# Shaping a nanobody against a carrier domain

One serine marks out this site: it sits in the Asp-Ser-Leu motif, where carrier domains typically receive their phosphopantetheine arm. Our target was a carrier domain-containing protein from Actinomycetes, and our binder was a nanobody. Every structure and binding outcome here was computed rather than measured.

Target sequence: MTIEGLKEILNEAAGEDDSFKAGQNILDTPFLELGFDSLALLETVALIKRKYGVAVGDDELAHIDTPRDLLAKVNGDLAA

Starting nanobody: QVQLQESGGGLVQAGGSLRLSCAASGRTDSLSAMGWFRQAPGKEREFVAAIYLSGGITKYVDSVKGRFTISRDNSKNTVYLEMNSLKPEDTAVYYCGAGERLTVFLNLEGAYDYWGQGTQVTVSS

Modelled complex:
Amino acid sequence: MTIEGLKEILNEAAGEDDSFKAGQNILDTPFLELGFDSLALLETVALIKRKYGVAVGDDELAHIDTPRDLLAKVNGDLAA
Amino acid sequence: QVQLQESGGGLVQAGGSLRLSCAASGRTDSLSAMGWFRQAPGKEREFVAAIYLSGGITKYVDSVKGRFTISRDNSKNTVYLEMNSLKPEDTAVYYCGAGERLTVFLNLEGAYDYWGQGTQVTVSS
């Protein structure tokens, strides 16, 4: 999964009014600072499971603070 | 690096009130949030309430909303849980947790890097 692919999923989960643009650097900004609540992030994880077949459990979510953390988890599982 | 000490537990009749305290010591300047969890006999530890130390935003499990209030002191080294209208179902060991990371999931145990030893709250009918 690319950062641009993740941005598309995040935009879908947050709705169009909160869209991230291509080229916008969000990798190291905590989801909390991006305006995501727990519900929006759970919807993101559900979309990732549908699109990539990767599940992210609660024990893993407890350690996912930024888009970089989420990318590392998803891409680590895809490479396994 | 951070130690947490709970206090204020005890025996109280249903409808009563208690105030729990959690004092953080050590390298507390890196903490971003503190929270309360509880564990009843034979049950898994469950989330109760949490507070972001910088903004003071609070989170609660639905079963305690309107009855419990989490707060912090001016130093941000101590958090309190004001427990009103107590029910026998609130009987548990209450644990204080503290975390250093900015997470949206304050309700998850993994969000917290440090834990206290717990304080017993018993609510008799």
């Amino acid at each position: 999964m690319t950062i641009e692919g993740l941005k598309e999923i995040l935009n879908e989960a947050a709705g169009e009014d909160d869209s991230f643009k291509a080229g916008q650097n969000i990798l190291d900004t905590p989801f909390l600072e991006l305006g995501f609540d727990s519900l929006a992030l759970l919807e993101t994880v559900a979309l990732i499971k549908r699109k990539y077949g990767v599940a992210v459990g609660d024990d893993e979510l407890a350690h996912i603070d930024t888009p970089r953390d989420l990318l590392a988890k998803v891409n680590g599982d895809l490479a396994a | 690096q951070v130690q947490l000490q709970e206090s204020g537990g005890g025996l109280v009749q249903a409808g009563g009130s208690l105030r729990l305290s959690c004092a953080a010591s050590g390298r507390t300047d890196s903490l971003s949030a503190m929270g309360w969890f509880r564990q009843a006999p034979g049950k898994e530890r469950e989330f109760v309430a949490a507070i972001y130390l910088s903004g003071g935003i609070t989170k609660y499990v639905d079963s305690v909303k309107g009855r419990f209030t989490i707060s912090r002191d001016n130093s941000k080294n101590t958090v309190y849980l004001e427990m009103n209208s107590l029910k026998p179902e609130d009987t548990a060991v209450y644990y204080c947790g503290a975390g250093e990371r900015l997470t949206v999931f304050l309700n998850l145990e993994g969000a917290y890097d440090y834990w206290g030893q717990g304080t017993q709250v018993t609510v008799s009918s």

With each chain numbered sequentially, that serine was the target's S38. Around it lay the nonpolar F31, L32, L41, L42 and L61, bordered by the acidic D37, D58 and D65. The nanobody approached mainly through CDR3. Each mutant was compared with the parent sequence, meaning the best design so far, and its swaps were kept only if it ranked better.

## 1. R101H and L108Y

Together, the CDR3 swaps R101H and L108Y lowered predicted affinity. The binder's R101 had formed a salt bridge with the target's D65 and a hydrogen bond to the backbone of A62, while L108 lay against the target's D58, L61 and A62. The mutant could not be placed reliably, and either swap might have been responsible.

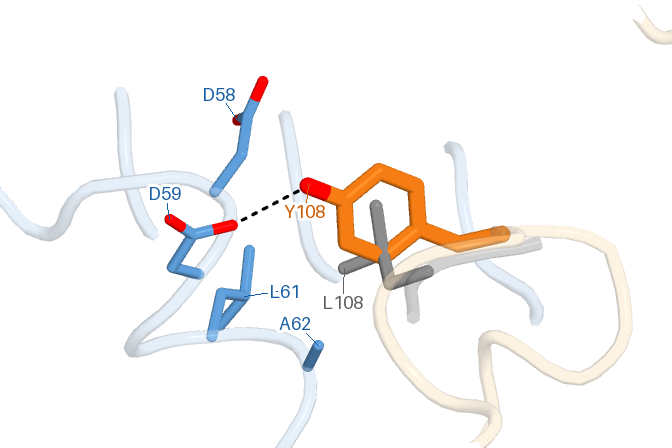
L108Y beside the target's D58, D59, L61 and A62, with the old side chain gray, the new one orange and target residues blue. These views use one predicted model apiece and draw its polar contacts as dashes; the text follows the consensus of the predictions, so the two can differ.

## 2. V104H

With V104H, also in CDR3, the modelled interaction got weaker. Valine had nestled among the target's F31, L32, D37, S38 and L41. Histidine is larger and more polar, and probably suited this mostly greasy hollow poorly, though no dependable pose emerged to show it.

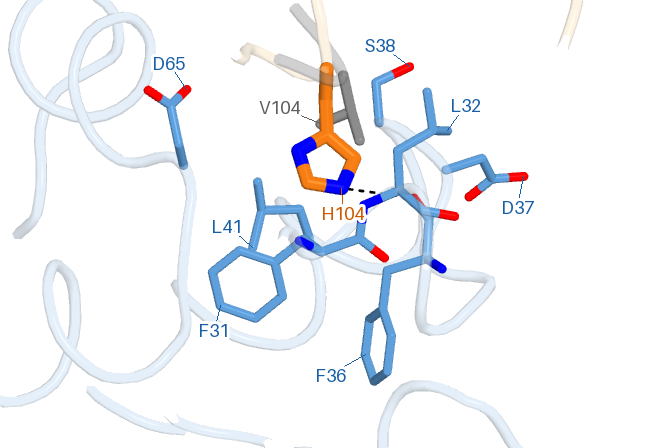
V104H among the target's F31, L32, F36, D37, S38, L41 and D65.

## 3. Y52N and L102I

The mutant combining Y52N in CDR2 with L102I in CDR3 ranked worse. Both original side chains had touched the target's L32, and the binder's L102 also reached P30 and E33. Losing a ring and moving a branch point could each have disturbed that packing, but the new binding mode was uncertain.

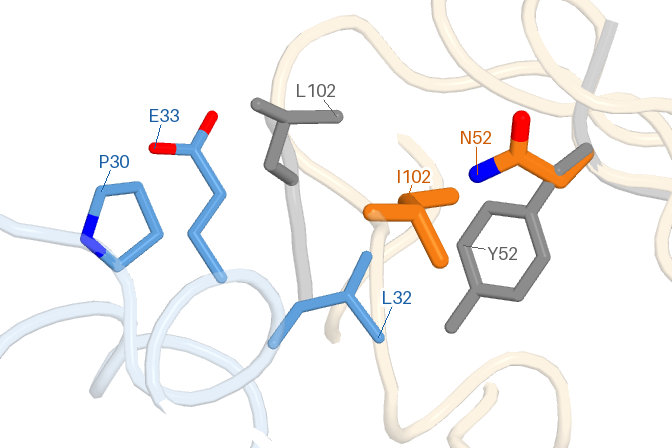
L102I and Y52N laid onto the parent sequence's pose, near the target's P30, L32 and E33.

## 4. N107Y

N107Y, in CDR3, raised predicted affinity greatly and entered the parent sequence. Asparagine had made no lasting contact with the target, and tyrosine only grazed its S38 and L42. So light a touch hardly explained so large a gain. The ring may have sheltered the edge of the interface or steadied the loop.

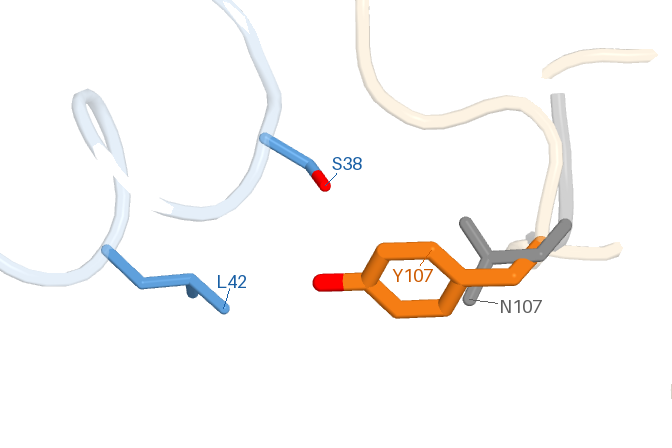
N107Y next to the target's S38 and L42.

## 5. L108R

L108R was predicted to be very harmful. Arginine might look like a partner for the target's D58, but leucine had also covered the nonpolar L61 and A62. The mutant found no trustworthy placement, suggesting that compact hydrocarbon served better here than a long, charged chain.

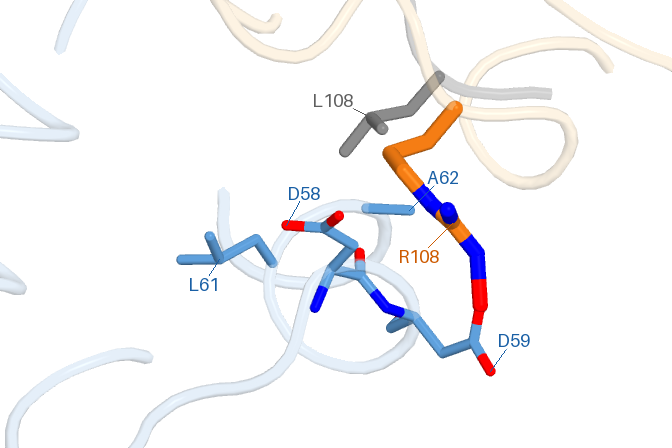
L108R with the target's D58, D59, L61 and A62.

## 6. R101K and Y107F

The predicted effect of R101K with Y107F was strongly negative. Lysine kept the charge but lacked the flat, branched tip with which arginine had engaged the target's D65 and A62 backbone. Phenylalanine removed the hydroxyl from the ring near the target's S38. With the pose unresolved, neither loss could be singled out.

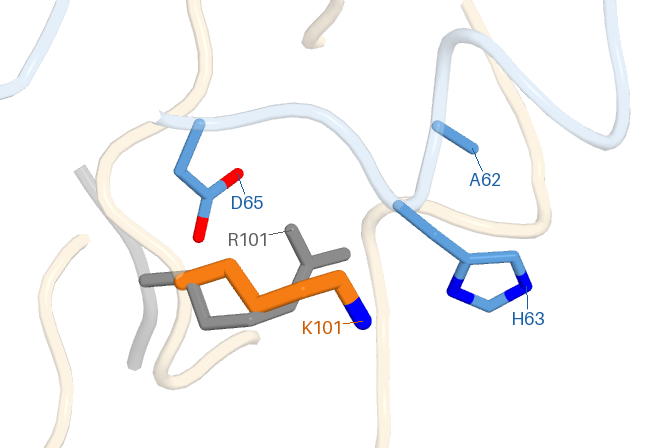
R101K beside the target's A62, H63 and D65.

## 7. R101K and V104E

Pairing R101K with V104E made the modelled interaction much weaker. Besides replacing the arginine that held the target's D65, it put a negative charge where valine had met the target's F31, L32 and L41, close to the acidic D37. Burial and repulsion were plausible costs, but there was no firm pose and the swaps could not be separated.

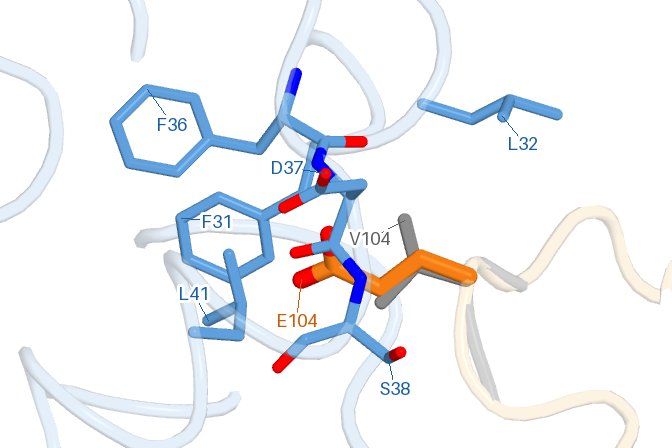
V104E laid onto the parent sequence's pose, among the target's F31, L32, F36, D37, S38 and L41.

## 8. Y52I

Y52I ranked far worse and left the binder's placement in doubt. Tyrosine had rested on the target's L32. Isoleucine is hydrophobic too, so the ring's reach or shape probably mattered beyond simple greasiness.

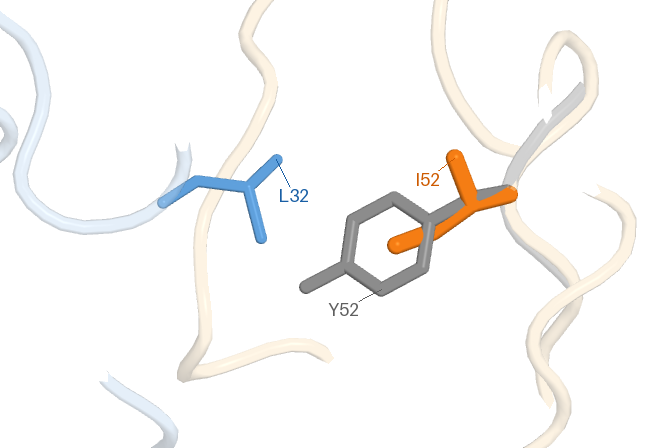
Y52I laid onto the parent sequence's pose, next to the target's L32.

## 9. R101H

On its own, R101H lowered predicted affinity. Histidine leaned on the target's H63, giving up the salt bridge to D65 and the hydrogen bond to A62. The backbones of the binder's L102 and G110 gained hydrogen bonds to the target's D65 and H63 respectively, while its L108 lost touch with the target's L61. Those new bonds apparently could not repay what the shorter, mostly neutral side chain had cost.

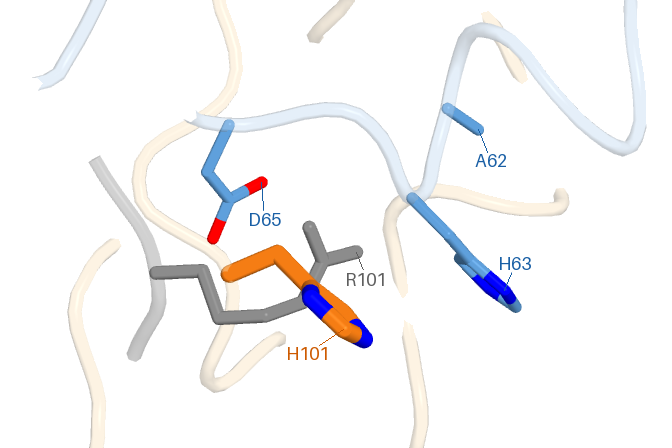
R101H beside the target's A62, H63 and D65.

## 10. Y107L

Predicted affinity fell sharply with Y107L. Tyrosine had only brushed the target's S38 and L42, yet with leucine no convincing complex formed in the model. Nonpolar bulk alone seemed insufficient, although the contacts did not reveal why.

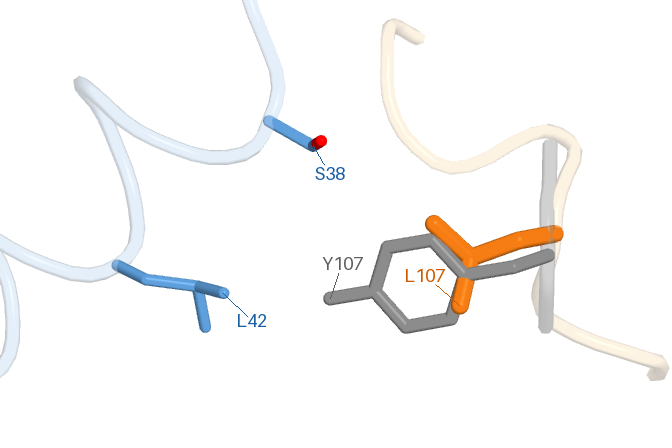
Y107L next to the target's S38 and L42.

## 11. G99N and L102A

The CDR3 swaps G99N and L102A had a positive predicted effect, and both joined the parent sequence. Neither glycine nor asparagine at 99 held a steady contact with the target. At 102, alanine stayed against the target's P30 but gave up leucine's contact with L32. The contacts did not explain the gain. The loop may have settled more comfortably, but neither swap could be credited alone.

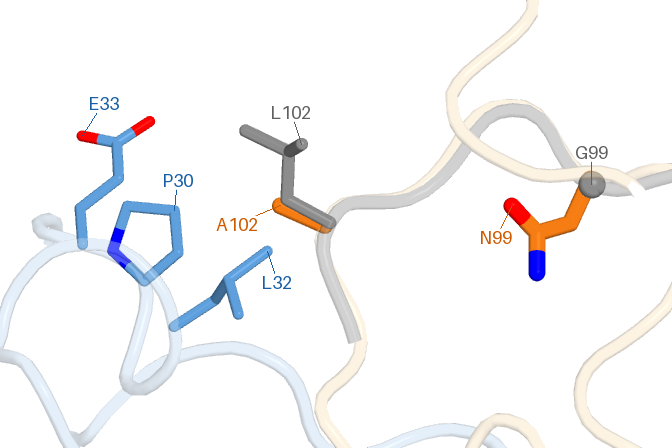
L102A and G99N, with the target's P30, L32 and E33.

## 12. F105Y

F105Y weakened the modelled interaction severely. This CDR3 phenylalanine had sat against the target's S38, L41, L42 and L61. An added hydroxyl needs room and a hydrogen-bond partner, and the leucine-lined patch probably offered too little of either, though the mutant's pose was unreliable.

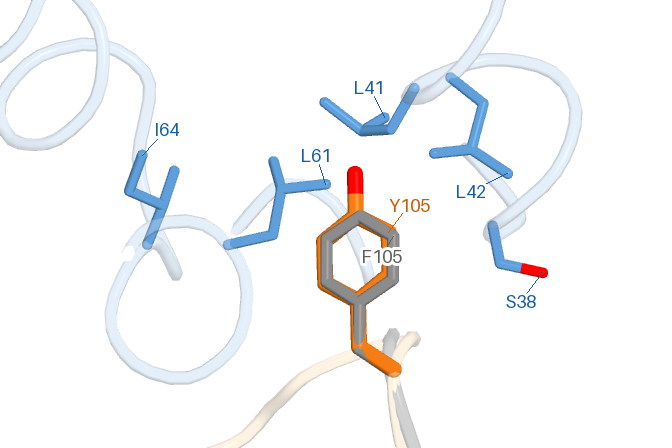
F105Y laid onto the parent sequence's pose, among the target's S38, L41, L42, L61 and I64.

## 13. A102H and Y107W

The mutant carrying A102H and Y107W ranked far worse. Histidine still met the target's P30, as alanine had. Tryptophan touched the target's S38 and L42, where tyrosine by then rested on S38 alone. Broader contact thus brought no predicted benefit. Either larger side chain may have strained the loop, but the contacts gave no clear cause.

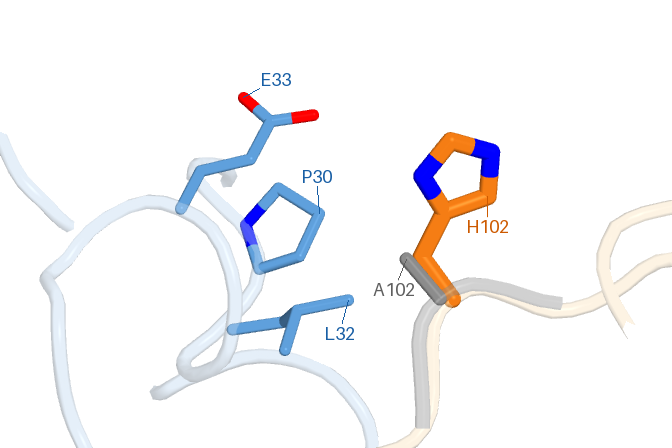
A102H near the target's P30, L32 and E33.

## 14. F105L

With F105L, predicted affinity was much lower. Leucine kept contact with the target's S38, L41 and L61 but no longer reached L42. Taken with F105Y, this suggested that the patch needed a full aromatic ring with no polar tip.

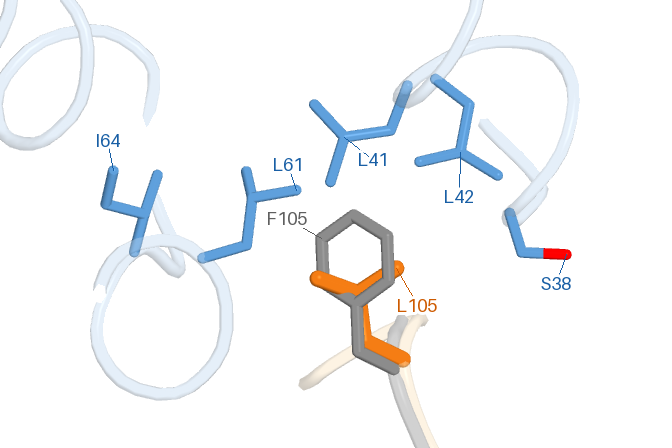
F105L among the target's S38, L41, L42, L61 and I64.

## 15. Y52R and L108F

Y52R and L108F together were predicted to be highly harmful. One swap replaced the ring on the target's L32 with a charged chain, and the other put a broad ring where leucine had fitted against the target's D58, L61 and A62. Either could have spoiled the fit, and the mutant had no well-defined placement.

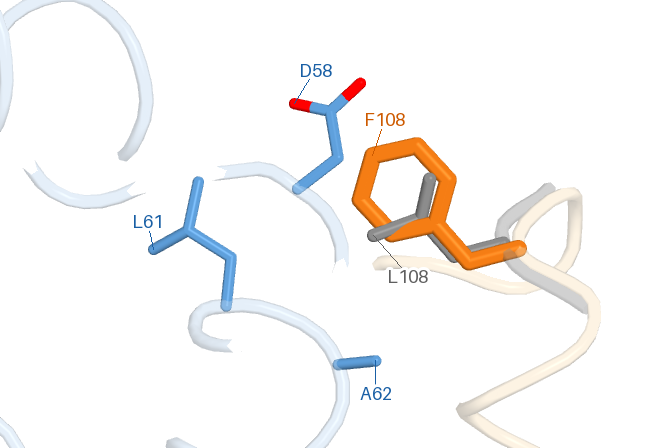
L108F beside the target's D58, L61 and A62.

## 16. V104I and G110D

For V104I with G110D, both in CDR3, the predicted effect was strongly negative. Isoleucine added bulk in the hollow by the target's F31, L32 and L41. Aspartate added a charged side chain where glycine had skimmed the target's A62 and H63. Crowding at either spot was possible, but the pose was too uncertain to say.

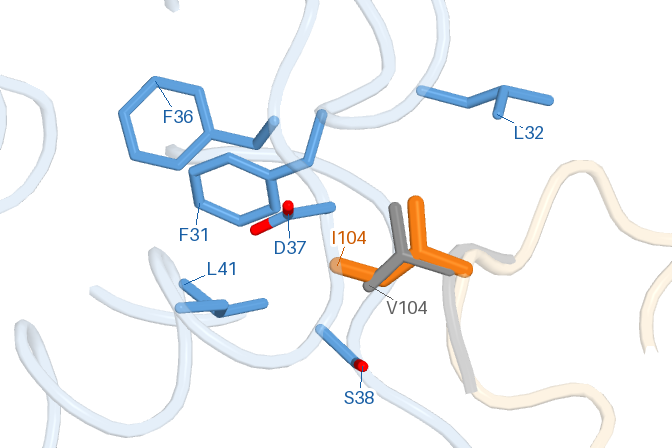
V104I among the target's F31, L32, F36, D37, S38 and L41.

## What the predictions favored

The best design was mutant 11, carrying G99N, L102A and N107Y. It ranked far better than the start, and its interface was predicted with confidence.

Final nanobody: QVQLQESGGGLVQAGGSLRLSCAASGRTDSLSAMGWFRQAPGKEREFVAAIYLSGGITKYVDSVKGRFTISRDNSKNTVYLEMNSLKPEDTAVYYCGANERATVFLYLEGAYDYWGQGTQVTVSS

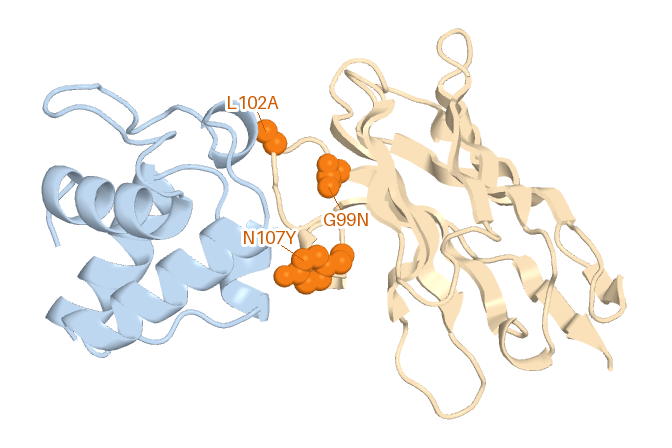
The whole final complex, with the target pale blue, the binder pale orange and the side chains that differ from the start as orange spheres.

The predictions favored a closely fitted nonpolar center: the binder's small V104 by the target's F31, L32 and L41, its aromatic F105 across L41, L42 and L61, and its compact L108 on L61 and A62. At the edges, they favored arginine at 101 to engage the target's D65 and A62 backbone, and tyrosines at 52 and 107 against the target's L32 and S38. Alanine at 102 and asparagine at 99 were supported only as a pair.

The predictions argued against histidine at 101 or 104, arginine at 108, a hydroxyl or a smaller side chain at 105, and aliphatic replacements for the two tyrosines. Lysine at 101, glutamate or isoleucine at 104, rings at 108 and aspartate at 110 also looked unpromising, though each was tested only alongside another swap.